# Substitutions in a minibinder against a NinX family protein

The target is a phage NinX family protein from an unclassified Halomonas.

Target sequence: MRVKTSELEGAALDWAVAKAVKAECYFTADIEWWKSPHRFAASSSWIFGGHLIDEYNIEIMRAGHEVWAKVAGLRDAACDGRTALEATCRAVVRHLLGNDVDVPEELCSE

Starting minibinder: MKSFSEMIKSTVKYAKKQMTQEELEEFLAEVISLLGFFPEDAEDEDVEDLTETLKSIIEILKKILKERKSQ

Structure prediction before any mutation:
Amino acid sequence: MRVKTSELEGAALDWAVAKAVKAECYFTADIEWWKSPHRFAASSSWIFGGHLIDEYNIEIMRAGHEVWAKVAGLRDAACDGRTALEATCRAVVRHLLGNDVDVPEELCSE
Amino acid sequence: MKSFSEMIKSTVKYAKKQMTQEELEEFLAEVISLLGFFPEDAEDEDVEDLTETLKSIIEILKKILKERKSQ
């Protein structure tokens, strides 16, 4: 299923991050694992996703409760998110995979 | 490919500069939970290295949180 990167969230976003960064230890075809709370939860866990900020030179911008992220030094618009991790993950996926990503349909409806 | 220890240390750079209070508390809770997953007397060199790294990071995060509360 093709999904706009700016609309990725939850398990679908986490899957897209793992694919984009080629995290072989986290990359699995097991859809039930990706639905579980024990997945590679880059968009909601500092343990799995926090390193992306330094690794991809992400700038975090905040205004009230709103947060955005972008790769520093690029002219691309910032990606928004509900949290710094979500915004960061969207920015990394857009940078590496583009504005649209093919994601397993099972991860998009939940 | 970065090691798990290197990934977590990289997050501490952001924690020192830009993490909000809520984010710091979340990160600290996650690191404490991860440390609790491993036995204290593990005989695996990689587990011992990760455990030492996690303990060090916990102390750093607690120090940051304490300093913010006294402001």

All structures here are computed, and every effect on binding is judged from those models rather than measured.

## The central helices

What does E30F, in the binder's second helix, do to the starting design?

Prediction: It underperforms in silico. Glu30 hydrogen-bonds to the target's Ser45 and to the backbone of Trp46 and Ile47. Phenylalanine cannot accept these bonds and only packs against Ile47. The pose shifts, and binder Phe4 and Ile8 lose contacts while Tyr14 and Gln18 gain some.

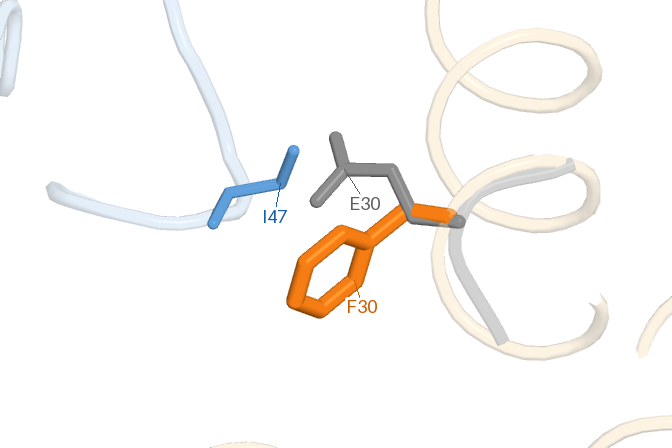
E30F near target Ile47, with the old binder laid onto the new pose, the old side chain gray, the new one orange and target residues blue. The close-ups each come from a single predicted structure, whose polar contacts are dashed; the discussion ignores those that don't recur across predictions.

How does T11L, in the first helix, fare?

Prediction: It is expected to be a much weaker binder. Leucine keeps threonine's packing against target Trp46 and Gly50 but loses its hydrogen bond to the His51 backbone. Binder Lys13 also loses its salt bridge to target Asp54. A small hydroxyl-bearing side chain probably fits this close approach better.

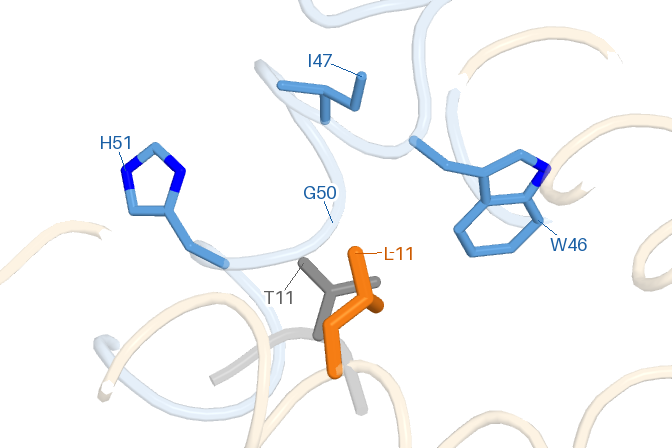
T11L with target Trp46, Ile47, Gly50 and His51.

What follows from V31P in the second helix?

Prediction: The substitution is predicted to impair binding. Both valine and proline only graze target Ile47, but binder Leu34 loses its packing there, as does Phe4 on target Phe48. Proline lacks a backbone amide hydrogen and may distort the helix.

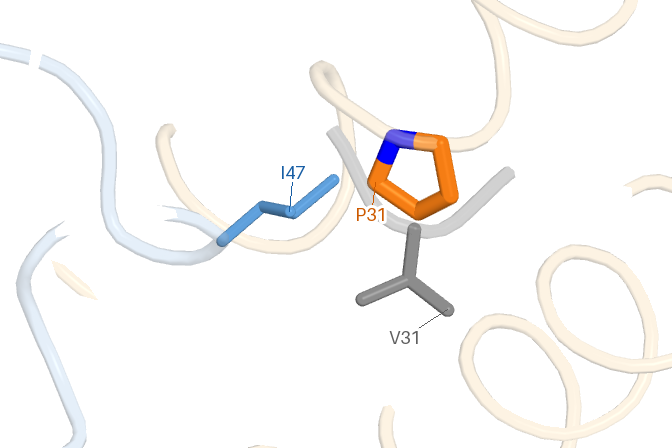
V31P beside target Ile47.

How does E30Y compare with the working design, still the starting sequence?

Prediction: It comes out far behind. Despite its hydroxyl, tyrosine reproduces none of glutamate's hydrogen bonds and just rests on target Ile47. Binder Tyr14 also loses its hold on target Ile60 and Arg62.

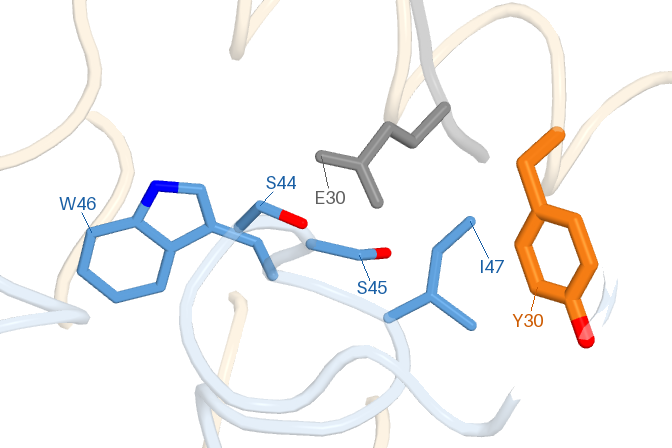
E30Y with target Ser44, Ser45, Trp46 and Ile47.

What about a smaller side chain there, E30V?

Prediction: This variant is expected to be a weaker binder. Valine likewise keeps only the packing on target Ile47. Since small and large replacements both underperform, the likely cause is the missing carboxylate rather than crowding alone.

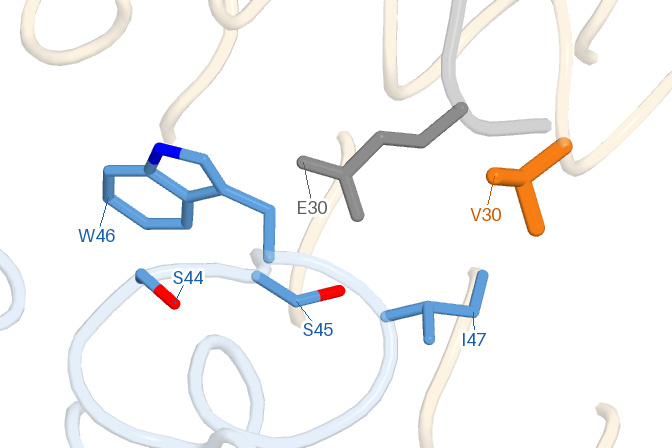
E30V with target Ser44, Ser45, Trp46 and Ile47.

What is the effect of E23Y, early in the second helix?

Prediction: It is predicted to be harmless, with no clear gain. Glu23 packs on target Trp46 and forms a salt bridge with Arg62. Tyrosine gives up the bridge but keeps Trp46 and reaches Ala84, hydrogen-bonding to its backbone. The pose shifts, bringing binder Lys2 to target Tyr26, His51 and Glu55. These gains may offset the loss.

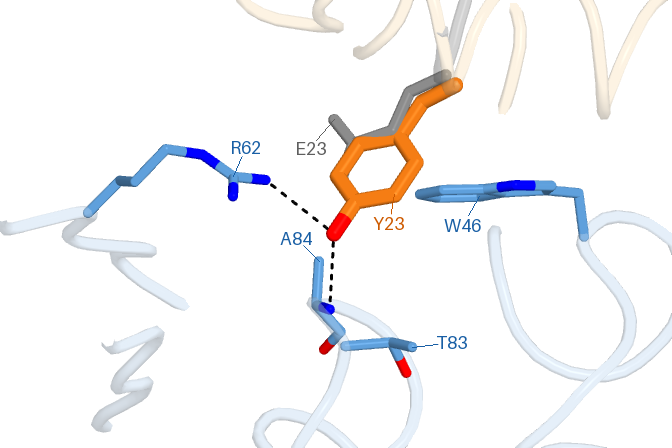
E23Y with target Trp46, Arg62, Thr83 and Ala84.

One turn along that helix, what does F27N do?

Prediction: It is predicted to impair binding severely. Binder Phe27 packs against target Trp46, whereas the asparagine variant cannot be docked with confidence. A small polar amide is probably a poor partner for the broad indole ring, and may also weaken the binder's own core.

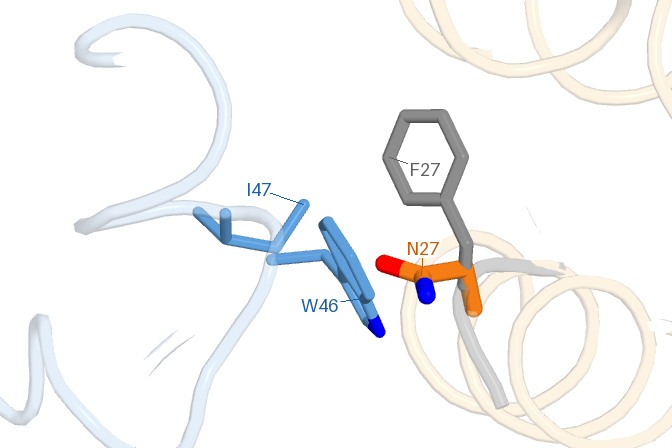
F27N laid onto the earlier design's pose, with target Trp46 and Ile47.

## The binder's amino end

What happens with F4L, at the start of the first helix?

Prediction: The variant outperforms the starting design in silico and becomes the working design. Phe4 packs on target Ile47 and Phe48, while leucine only brushes these and target Phe27. The pose shifts, and binder Lys2 gains packing on target Tyr26 and His51 and a salt bridge to Glu55. The smaller side chain may let this end settle better, although E23Y gains the same Lys2 contacts without a net benefit.

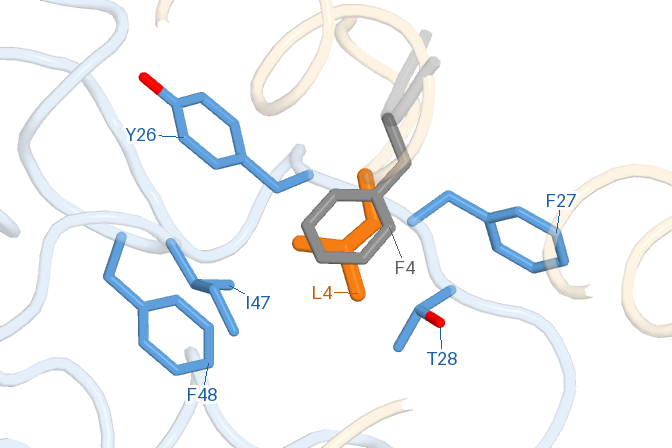
F4L with target Tyr26, Phe27, Thr28, Ile47 and Phe48.

## Along the second helix

With Leu4 carried forward, what does E23K do?

Prediction: It falls far behind the working design. Lysine cannot form glutamate's salt bridge with target Arg62 and scarcely reaches Trp46. Binder Tyr14 and Thr20 lose Arg62 too, suggesting that repulsion between positive charges disturbs the whole patch.

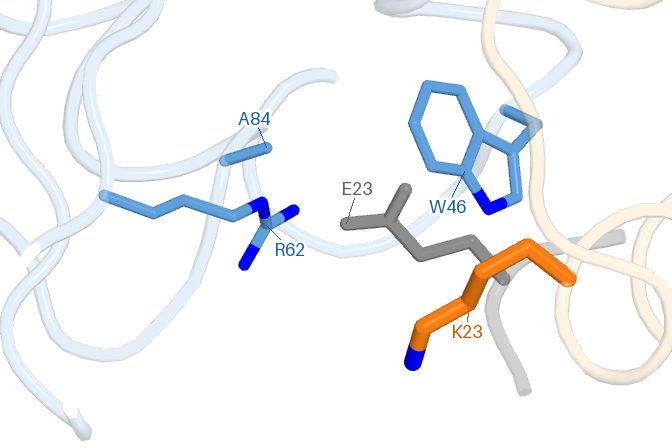
E23K with target Trp46, Arg62 and Ala84.

How does E30V fare alongside Leu4?

Prediction: It underperforms by a wide margin. The hydrogen bonds to target Ser45, Trp46 and Ile47 again disappear, and binder Lys2 loses its packing on target Tyr26 and His51. The altered amino end does not appear to make Glu30 dispensable.

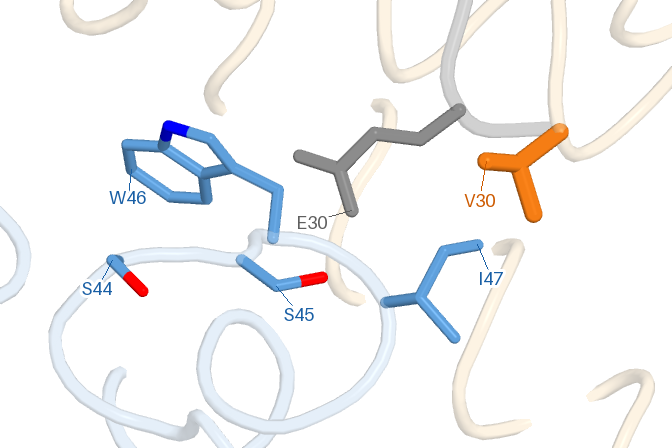
E30V in the Leu4 design, with target Ser44, Ser45, Trp46 and Ile47.

Does L34M, further along the helix, change anything?

Prediction: Binding is expected to stay about the same, and leucine is retained. Methionine keeps the contact with target Ile47 and trades Trp33 for Trp34. Either flexible hydrophobic side chain seems to suit this surface.

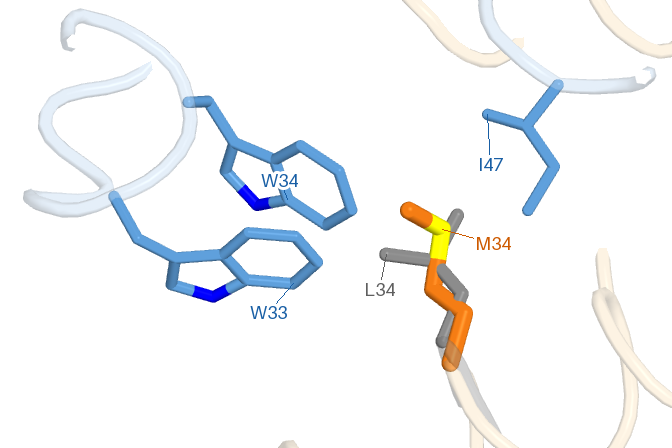
L34M with target Trp33, Trp34 and Ile47.

What about F37T at the end of the helix?

Prediction: It comes out level and is not carried forward. Phenylalanine packs on target Trp33, while threonine makes no lasting contact. This aromatic pairing at the rim apparently contributes little.

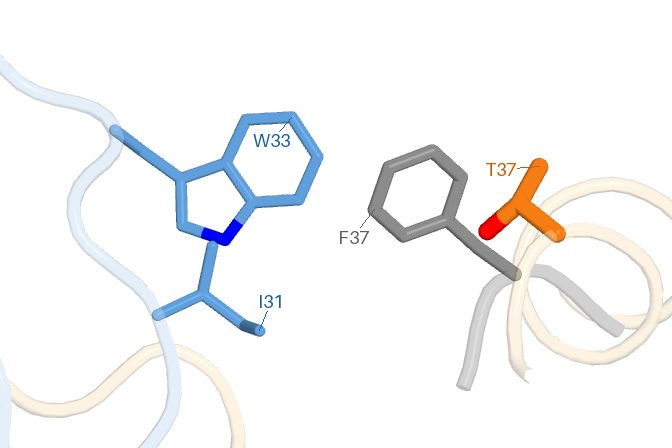
F37T with target Ile31 and Trp33.

## The first and third helices

What does S10N do in the first helix?

Prediction: The substitution is predicted to be harmless, and the working design keeps serine. Both small polar side chains lie against target His51, so the contact is preserved.

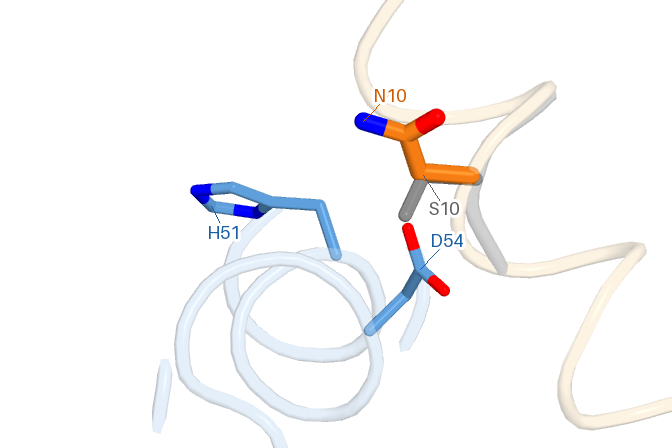
S10N with target His51 and Asp54.

How does V47G, in the binder's third helix, fare?

Prediction: It is predicted to be harmful. Neither residue has a steady contact with the target, yet binder Lys2 loses target Tyr26, His51 and Glu55. The effect is presumably indirect: glycine favors helices poorly and removes a side chain that may support the fold.

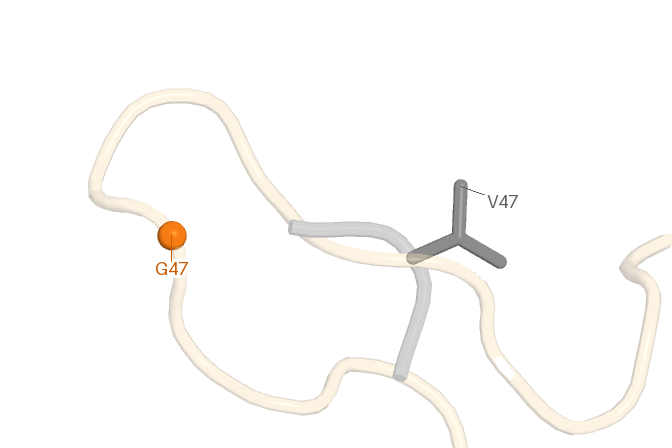
V47G, with the old binder laid onto the new pose and no target residue close enough to draw.

What comes of M1S, just ahead of the first helix?

Prediction: It is predicted to improve binding and joins Leu4 in the working design. Methionine packs on target Cys25, whereas serine only skims Cys25 and Tyr26. Binder Lys2 loses its packing against target Glu55 but keeps the salt bridge. These contacts do not explain the gain.

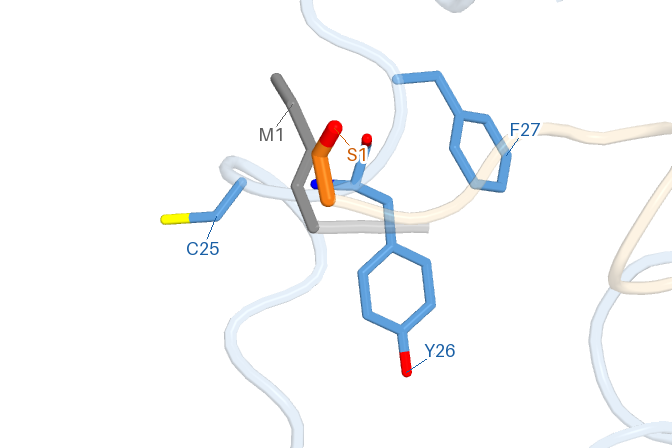
M1S with target Cys25, Tyr26 and Phe27.

## Around target Arg62

With Ser1 and Leu4 in place, what does E23R do?

Prediction: The variant is expected to be a far weaker binder. Glutamate's salt bridge to target Arg62 is no longer possible, and no reliable pose emerges. As with lysine, a positive charge facing that arginine is the likely problem.

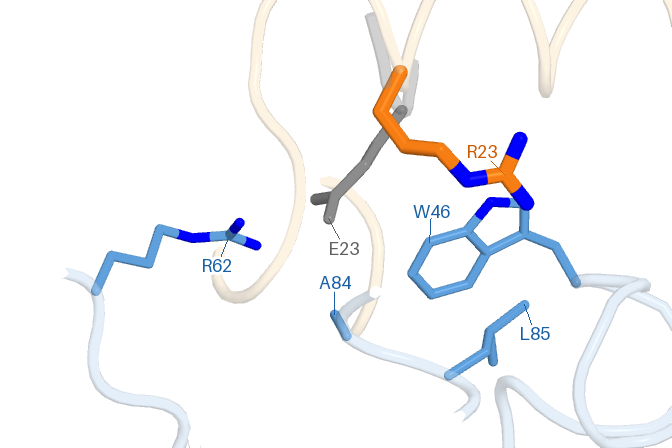
E23R laid onto the earlier design's pose, with target Trp46, Arg62, Ala84 and Leu85.

## The third and first helices

Does I64L, late in the third helix, matter?

Prediction: It performs much like the working design in silico and is not kept. Neither side chain holds a contact with the target, and exchanging similar hydrophobic residues probably leaves the fold intact.

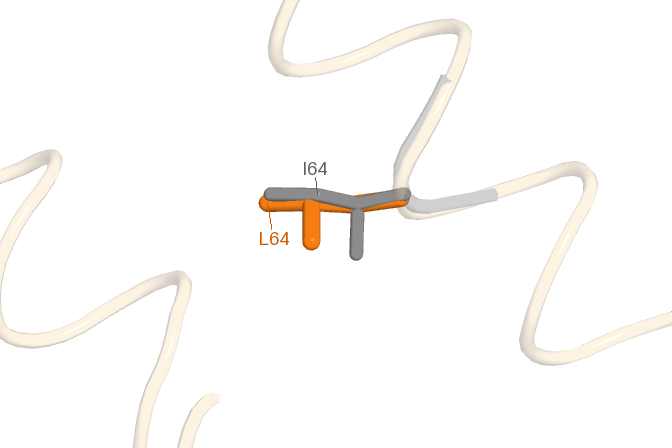
I64L, with no target residue close enough to draw.

What is the effect of M7Q in the first helix?

Prediction: It comes out about even, and methionine stays. Met7 packs against target Tyr26, Phe27, Phe48 and His51, while the more polar glutamine keeps only His51. Binder Lys2 also loses Tyr26, His51 and Glu55. The contacts do not explain why this costs so little, and the result cautions against giving Lys2 too much credit.

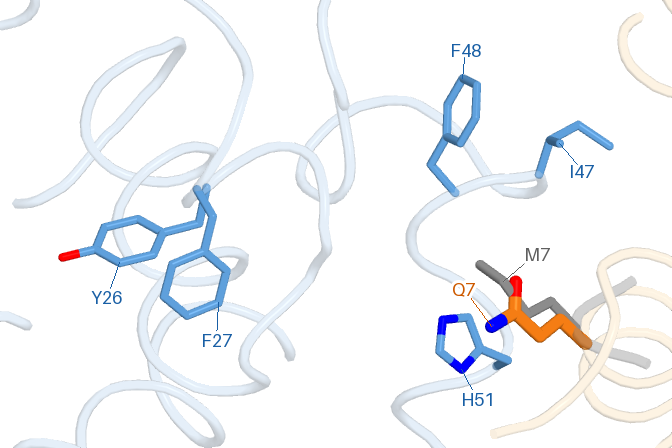
M7Q with target Tyr26, Phe27, Ile47, Phe48 and His51.

## Between target Trp46 and Arg62

How does E23Y fare in the design carrying Ser1 and Leu4?

Prediction: Here it comes out behind. Tyrosine again exchanges the salt bridge to target Arg62 for contacts with Ala84, and binder Tyr14 now loses its hydrogen bond to Arg62 as well. That extra loss may explain why a substitution tolerated earlier is costly here. The working design also already has the Lys2 contacts that came with it before.

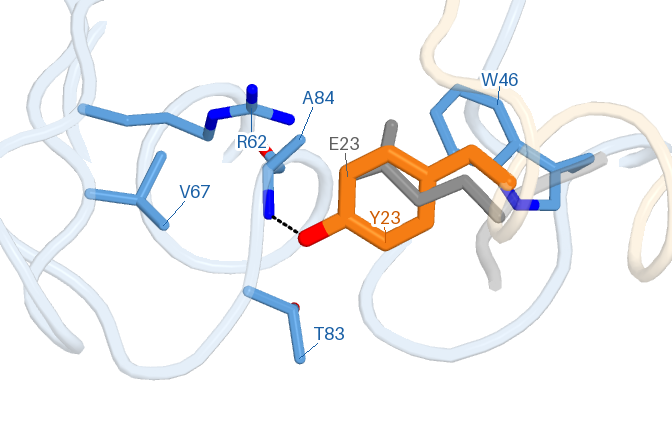
E23Y with target Trp46, Arg62, Val67, Thr83 and Ala84.

## What the target favors

The best design carries M1S and F4L and far outperforms the starting design in silico, with a confidently modelled interface.

Final minibinder: SKSLSEMIKSTVKYAKKQMTQEELEEFLAEVISLLGFFPEDAEDEDVEDLTETLKSIIEILKKILKERKSQ

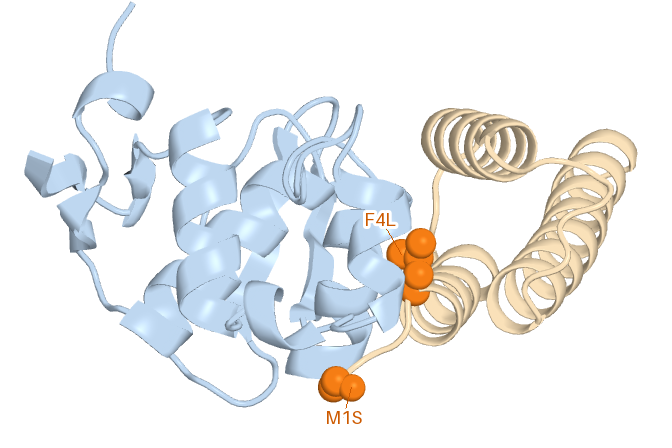
The whole final complex, with the target pale blue, the binder pale orange and side chains that differ from the start as orange spheres.

The predictions favor an interface built around target Trp46 and Ile47. On the binder, they favor Glu30 to hydrogen-bond with that stretch of backbone and with Ser45, a large hydrophobic residue such as Phe27 against Trp46, and a small hydroxyl-bearing Thr11 beside target Gly50 and His51. Binder Glu23 supplies a negative charge for target Arg62. Binder Tyr14 also bonds to that arginine and Lys13 pairs with target Asp54, though neither is tested by substitution.

At the binder's amino end, the smaller Ser1 and Leu4 are preferred, even though each makes lighter contact when introduced. Positions 7, 10, 34, 37 and 64 tolerate the replacements tried. The predictions argue against a positive charge at binder position 23, hydrophobic or aromatic replacements for Glu30, leucine at 11, asparagine at 27, and helix-disrupting residues such as proline at 31 or glycine at 47, even where these have little or no contact with the target.